Biochemist: The target is an acyl-CoA thioester hydrolase from Rubritalea: MKEFPVYERRVQFCDTDMARIVHFSKVLCMVEEAEHALLHDIGVPAVDRDGGFPKVHVEIDYRSPLRYRDIAAIQFRLLEVGSKSLSYGFRIYVGERLAAEGRITTVLIDMEGKSRVISDEWRQTLSEYVADWEDVGQLGA

The starting nanobody, numbered sequentially, is: QVQLVESGGGLVQAGGSLRLSCAASGSNIGLFRSGWYRQAPGKQRELVAAIGRLSNPKYADSVKGRFTLSRDNAKNTVYLQMNSLKPEDTAVYYCNVQQLKNYWGQGTQVTVSS

Co-folded model of the target and the binder:
Amino acid sequence: MKEFPVYERRVQFCDTDMARIVHFSKVLCMVEEAEHALLHDIGVPAVDRDGGFPKVHVEIDYRSPLRYRDIAAIQFRLLEVGSKSLSYGFRIYVGERLAAEGRITTVLIDMEGKSRVISDEWRQTLSEYVADWEDVGQLGA
Amino acid sequence: QVQLVESGGGLVQAGGSLRLSCAASGSNIGLFRSGWYRQAPGKQRELVAAIGRLSNPKYADSVKGRFTLSRDNAKNTVYLQMNSLKPEDTAVYYCNVQQLKNYWGQGTQVTVSS
Repeated sequence: MKEFPVYERRVQFCDTDMARIVHFSKVLCMVEEAEHALLHDIGVPAVDRDGGFPKVHVEIDYRSPLRYRDIAAIQFRLLEVGSKSLSYGFRIYVGERLAAEGRITTVLIDMEGKSRVISDEWRQTLSEYVADWEDVGQLGA
Repeated sequence: QVQLVESGGGLVQAGGSLRLSCAASGSNIGLFRSGWYRQAPGKQRELVAAIGRLSNPKYADSVKGRFTLSRDNAKNTVYLQMNSLKPEDTAVYYCNVQQLKNYWGQGTQVTVSS
């Protein structure tokens, strides 16, 4: 069984809406938690005094609901390091049930919101973490 | 860079105990899933035990009740307590941390004699 990187996040009451499931926009907030945890841990912070990596593209398919107190297991992978951009894939599971999947793209910007090139230092660090997406391992087997 | 240093392997008689340690650096082990895999000669690497940020530890059926996975976040270390060891537990044991990519230790040999 292949193991896939996982960030676990418990669904909070404030994530849910009148349908008693996680609001669609809060799913993206959970993905962002995973993104930031992984980036900060490797020394490439998603936001700092010189700017940040805002999302410029999001694709998400909602496969099944997330509910209060579920442990959302967020698989999150860096797929590509562009000149100014980072591309990621994600899948969210509850146990073995797929709840959501998709992709995000971020772009490095300065404090004025102008895009800028990812430094050689960060590129070297990030390139070590680029991984294949199609060989996703099962969670909790 | 994430580095994993395993220790605690060795030769032990059946019924005995060993405690494996994996000290991590370059990553906060408490944020991500980590654990132990093993590989016996001629066999595929298999999960032994894993612990996530929030979920309870999971164990392979063959080791449930005999092995205990624990994590000391202050020491950035994960442990595998192996009790009631059997010859079938003989393998190279690998520490694993799942971050943006998988990190593996170099492995530590555990040999259980009958």

Structural biologist: Every structure and effect here is a computed prediction, with no laboratory measurement behind it.

Biochemist: What does Y103G do to the nanobody?

Structural biologist: It is predicted to be strongly deleterious. In the reference, the best design so far, CDR3's Tyr103 rests against the target's Tyr129 and hydrogen-bonds to it. Glycine has no side chain to do either, and the mutant cannot be placed reliably.

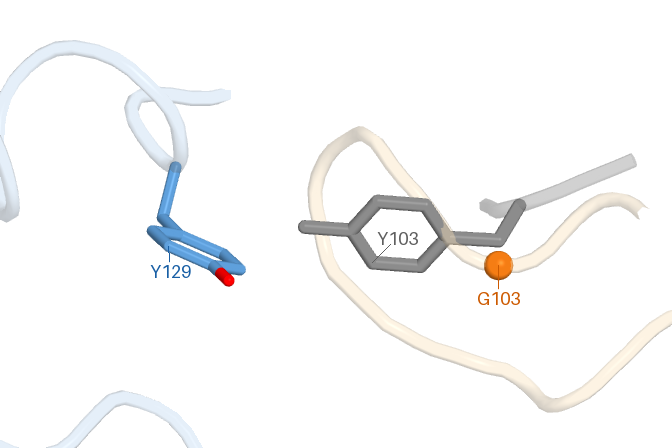
Y103G beside target Tyr129, with the old side chain gray, the new orange and target residues blue. The close-ups each come from a single predicted structure, whose polar contacts are dashed; the text goes by what most predictions agree on, which may be fewer bonds.

Biochemist: And G26L, in CDR1?

Structural biologist: The predicted effect is strongly negative, and the binding mode becomes uncertain. Gly26 only grazes the target's Asp41, so contacts explain little; the loop may need glycine's flexibility.

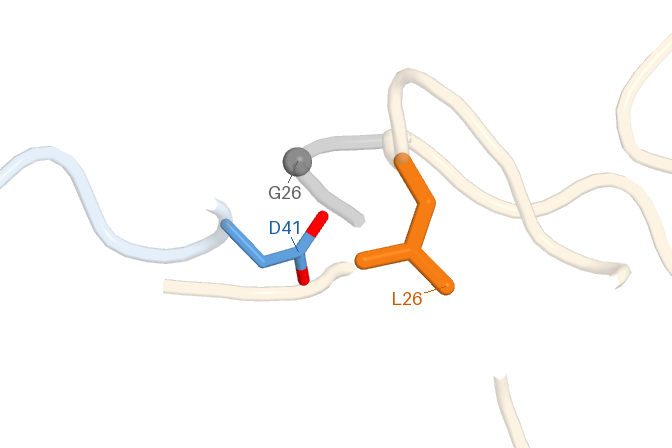
G26L overlaid on the reference pose, near target Asp41.

Biochemist: How does L100Y fare in CDR3?

Structural biologist: It is predicted to be highly deleterious. Leu100 nestles against the target's Leu38 and Tyr129, its backbone hydrogen-bonding to Arg77. With tyrosine no dependable complex emerges, perhaps because the larger, hydroxyl-bearing ring fits poorly.

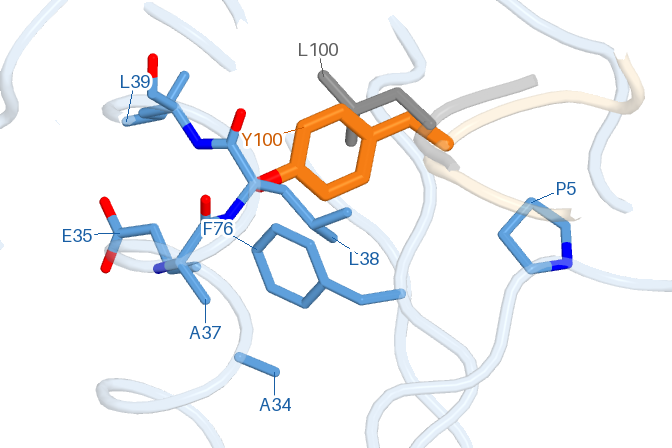
L100Y overlaid on the reference pose, among target residues including Leu38 and Phe76.

Biochemist: What about L54F, in CDR2?

Structural biologist: Its predicted effect is sharply negative. Leu54 lies along the target's strand at Glu8, Arg9 and Arg10, with a backbone hydrogen bond to Glu8. Phenylalanine leaves the docking unresolved; although hydrophobic, it may be too bulky.

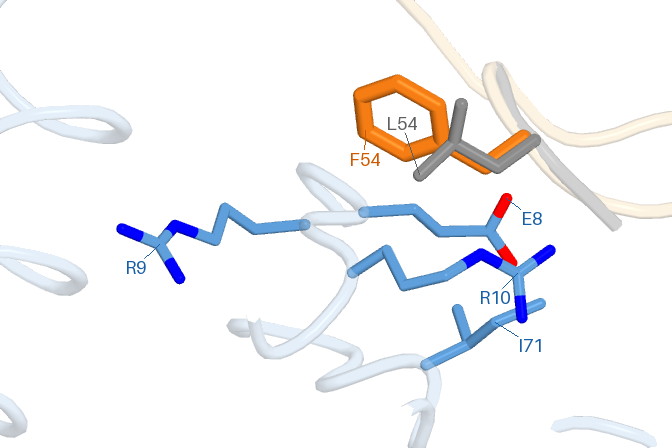
L54F overlaid on the reference pose, by target Glu8, Arg9, Arg10 and Ile71.

Biochemist: And its neighbour, with R53H?

Structural biologist: That is predicted to be severely deleterious. Arg53 leans on the target's Tyr7 and hydrogen-bonds to Glu8 through both backbone and side chain. Shorter histidine probably lacks the reach, and no trustworthy arrangement results.

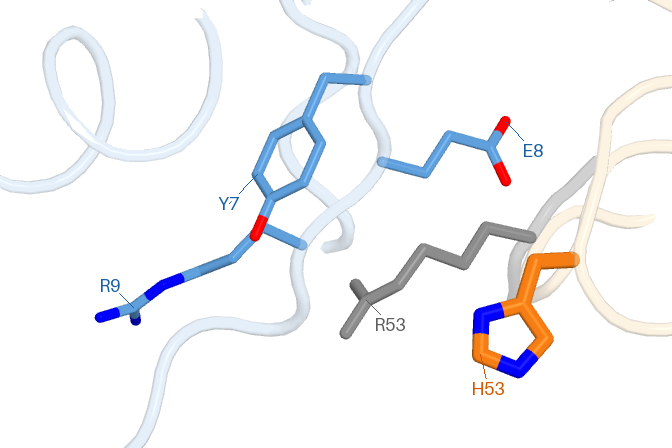
R53H beside target Tyr7, Glu8 and Arg9.

Biochemist: What happens with L54S?

Structural biologist: The predicted effect is strongly negative, with the mutant's placement in doubt. Serine could keep the backbone bond to the target's Glu8, but presumably offers too little nonpolar surface to replace leucine along the strand.

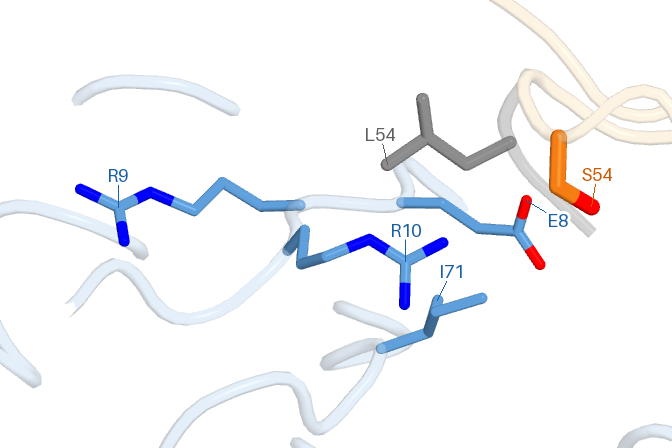
L54S overlaid on the reference pose, by target Glu8, Arg9, Arg10 and Ile71.

Biochemist: How about F32Y, in CDR1?

Structural biologist: It is predicted to be highly deleterious. Phe32 presses against Leu38 and Asp41 on a target helix. Tyrosine yields no reliable complex, suggesting that its hydroxyl is crowded or buried without a partner.

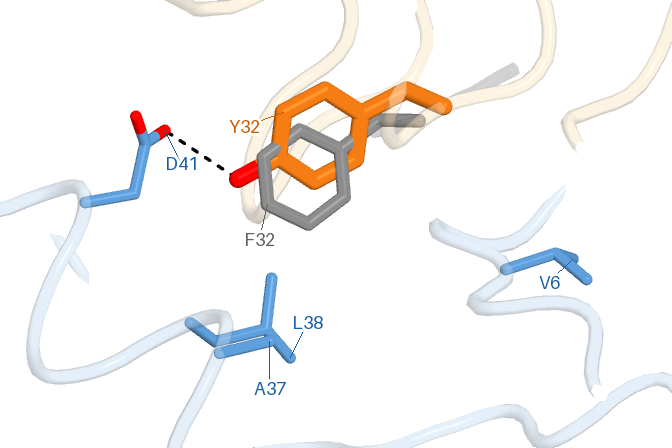
F32Y near target Val6, Ala37, Leu38 and Asp41.

Biochemist: What does Q99T do in CDR3?

Structural biologist: It is predicted to be beneficial, and becomes the reference. Gln99 hydrogen-bonds to the target's Asp41; Thr99 instead makes a backbone bond to Arg77, which the binder's Leu100 gives up. The binder's Phe32 gains contact with target Val6, and its Tyr37 and Asn96 with target Phe4. The shorter, branched side chain may let the loop settle better.

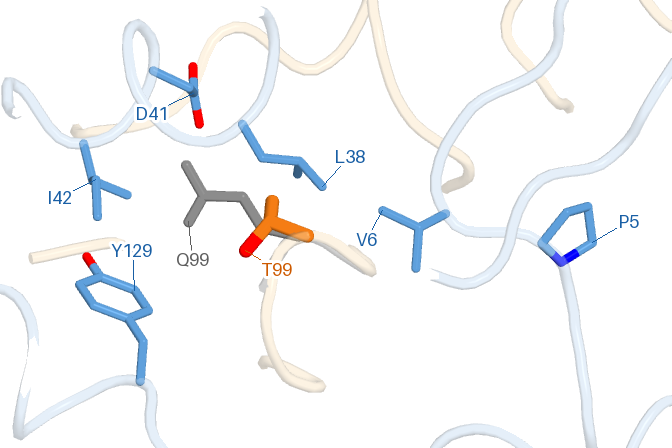
Q99T among target residues including Leu38, Asp41 and Tyr129.

Biochemist: With Thr99 in place, what does L100Y do?

Structural biologist: The predicted effect is again strongly negative. Leu100 now touches the target's Ile42 as well as Leu38 and Tyr129. Tyrosine still gives no credible docking, consistent with a snug hydrophobic site.

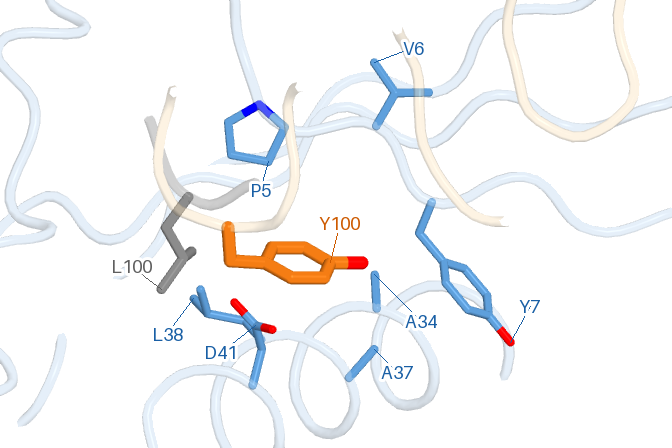
L100Y near target residues including Val6, Leu38 and Asp41.

Biochemist: And N28L, in CDR1?

Structural biologist: That is predicted to be severely deleterious, leaving the binding mode undetermined. Asn28 bonds to the target's Asp41 through its backbone, which leucine shares, so the contact alone doesn't explain this. Asparagine may help shape the loop.

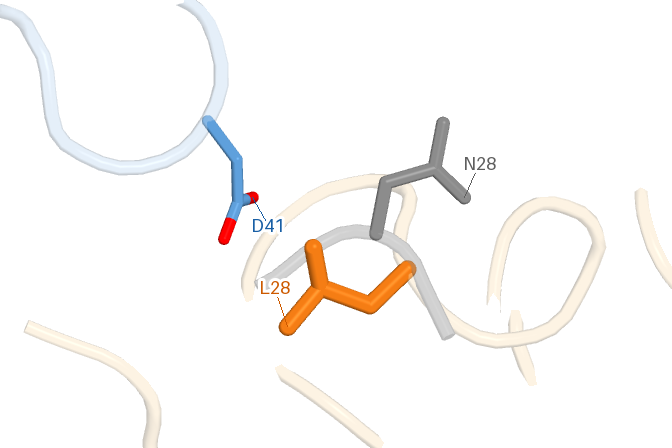
N28L beside target Asp41.

Biochemist: What comes of S55K, in CDR2?

Structural biologist: The predicted effect is sharply negative. Ser55 hydrogen-bonds to the target's Glu8 with both backbone and hydroxyl. Lysine offers a complementary charge, yet cannot be positioned convincingly; a short hydrogen-bonding group seems to suit this spot better.

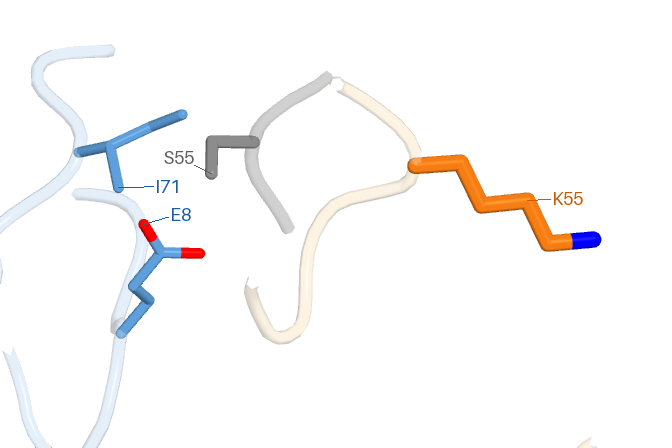
S55K overlaid on the reference pose, by target Glu8 and Ile71.

Biochemist: What about L54I together with Y103H?

Structural biologist: The pair is predicted to be beneficial, and both edits enter the reference. Ile54 keeps leucine's strand contacts and adds the target's Ile71, while His103, like tyrosine, rests on target Tyr129. The binder's Phe32 trades target Val6 for Ala37, and its Arg33 and Tyr37 lose touch with target Pro5 and Phe4, respectively. Isoleucine's branching may suit the strand, but neither edit can be credited alone.

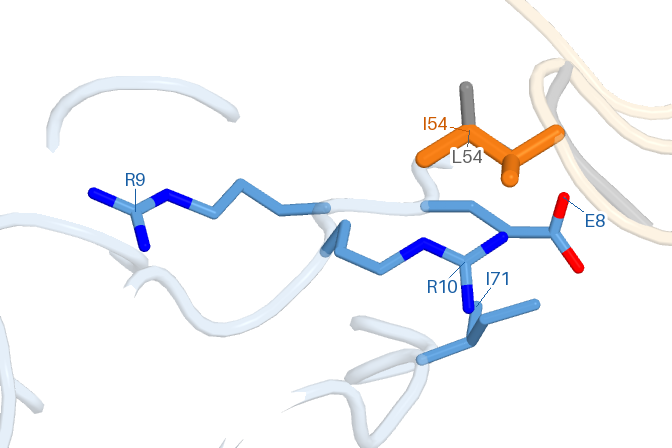
L54I beside target Glu8, Arg9, Arg10 and Ile71.

Biochemist: And G26N with K101S?

Structural biologist: Together they are predicted to be strongly deleterious. Asn26, like glycine, only brushes the target's Asp41. In CDR3, Ser101 still meets target Tyr129 but lacks lysine's hydrogen bond to the Glu128 backbone, and the binder's Phe32 loses target Ala37. Either edit could be responsible.

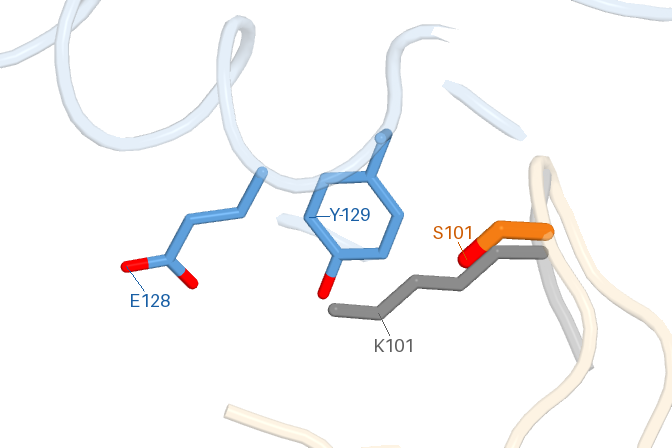
K101S near target Glu128 and Tyr129.

Biochemist: How does Q98A fare in CDR3?

Structural biologist: Its predicted effect is strongly positive, making this mutant the reference. Gln98 by now only skims the target's Phe4, Pro5 and Val6; alanine skims just Val6, and the binder's Phe32 gains target Tyr7. Trimming an underused polar side chain may let the surfaces close together.

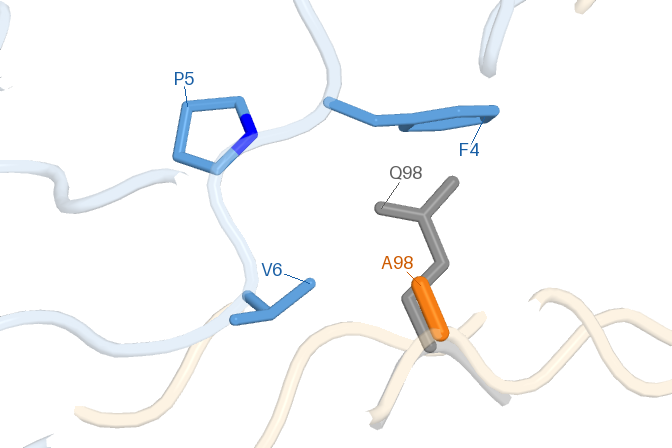
Q98A by target Phe4, Pro5 and Val6.

Biochemist: What does S27Y do in CDR1?

Structural biologist: It is predicted to be highly deleterious. Ser27 hydrogen-bonds to the target's Asp41. Tyrosine holds its hydroxyl much farther out, probably too far for that bond, and no reliable complex is found.

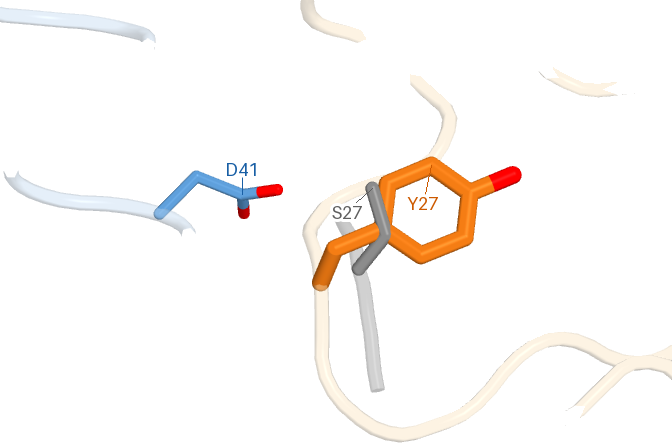
S27Y beside target Asp41.

Biochemist: And I54L combined with S55G?

Structural biologist: The predicted effect is negative. Leu54 keeps the target's Glu8, Arg10 and Ile71 but loses Arg9, while Gly55 forfeits both of serine's hydrogen bonds to Glu8. The binder's Tyr37 and Trp104 newly reach target Met1. The lost bonds are a plausible cause, though the edits aren't separated.

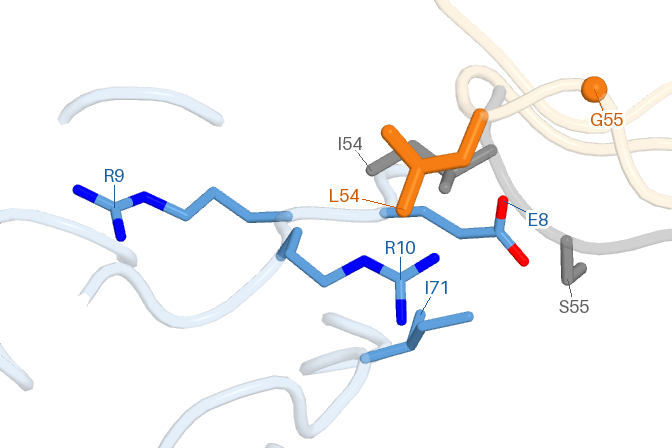
I54L and S55G by target Glu8, Arg9, Arg10 and Ile71.

Biochemist: What happens with F32K?

Structural biologist: It is predicted to be strongly deleterious. Phe32 spans the target's Tyr7, Ala37, Leu38 and Asp41; lysine keeps only Asp41, forming a salt bridge. The binder shifts: its Ser27 and Asn28 lose their bonds to Asp41, and its Arg33 leaves target Phe4 and pairs with Glu3. The new charge pairs apparently cannot replace the ring's packing.

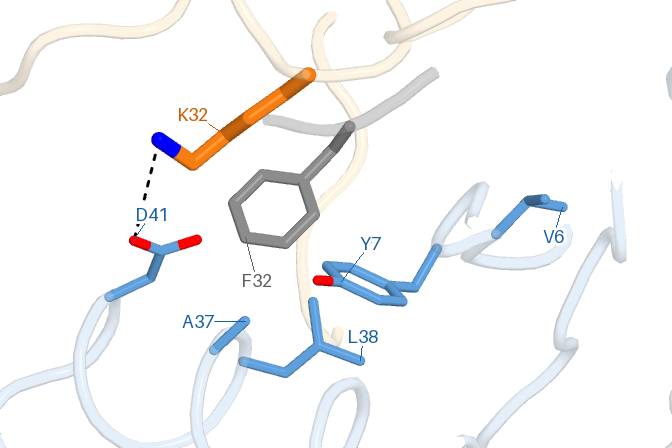
F32K near target Val6, Tyr7, Ala37, Leu38 and Asp41.

Biochemist: And N28R with F32R?

Structural biologist: The predicted effect is severely negative, with no dependable placement. Asn28 and Phe32 both contact the target's Asp41, but arginines evidently gain too little from that nearby acid. Losing the ring may suffice, although either edit could contribute.

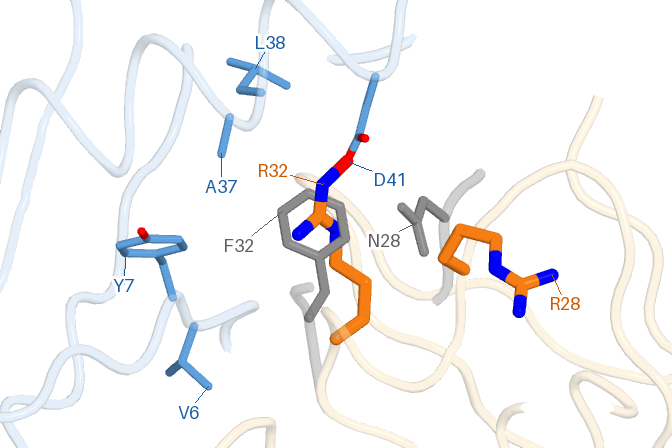
N28R and F32R near target Val6, Tyr7, Ala37, Leu38 and Asp41.

Biochemist: Which design comes out best overall?

Structural biologist: The one carrying L54I, Q98A, Q99T and Y103H, whose interface is confidently modelled and predicted to be far better than the starting one: QVQLVESGGGLVQAGGSLRLSCAASGSNIGLFRSGWYRQAPGKQRELVAAIGRISNPKYADSVKGRFTLSRDNAKNTVYLQMNSLKPEDTAVYYCNVATLKNHWGQGTQVTVSS

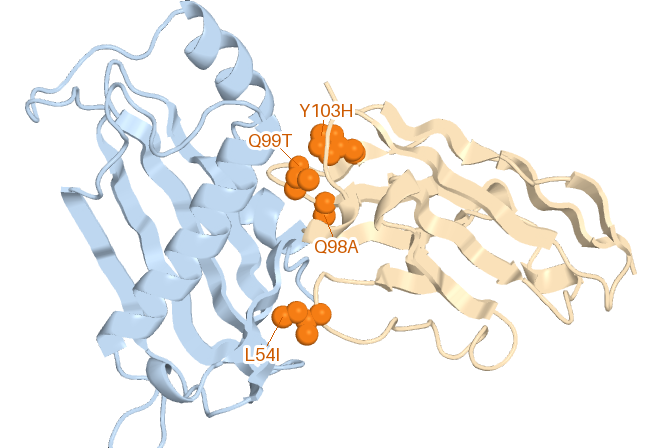
The final complex, with the target pale blue, the binder pale orange and side chains differing from the start as orange spheres.

Biochemist: So what does this target want from a binder?

Structural biologist: The predictions favor close-fitting hydrophobic groups around the target's Leu38: the binder's Phe32, which also reaches Tyr7 and Ala37, and its Leu100, which also meets Phe76 and Tyr129. Along the target strand at Glu8, they favor long Arg53, a medium aliphatic residue such as Ile54, and Ser55 with its hydroxyl. The binder's Ser27 and Asn28 hold target Asp41, with Gly26 best left alone.

In CDR3, they favor compact Ala98 and Thr99, the latter bonding through its backbone to target Arg77. The binder's Lys101 bonds to target Glu128 and seems worth keeping, as does a ring at binder position 103, though His103 is not a main contact in the final complex.

They disfavor tyrosine at binder positions 27, 32 and 100, a bulky or tiny residue at 54, and positive charges that displace good packing or short hydrogen-bonding groups, even beside the target's acids.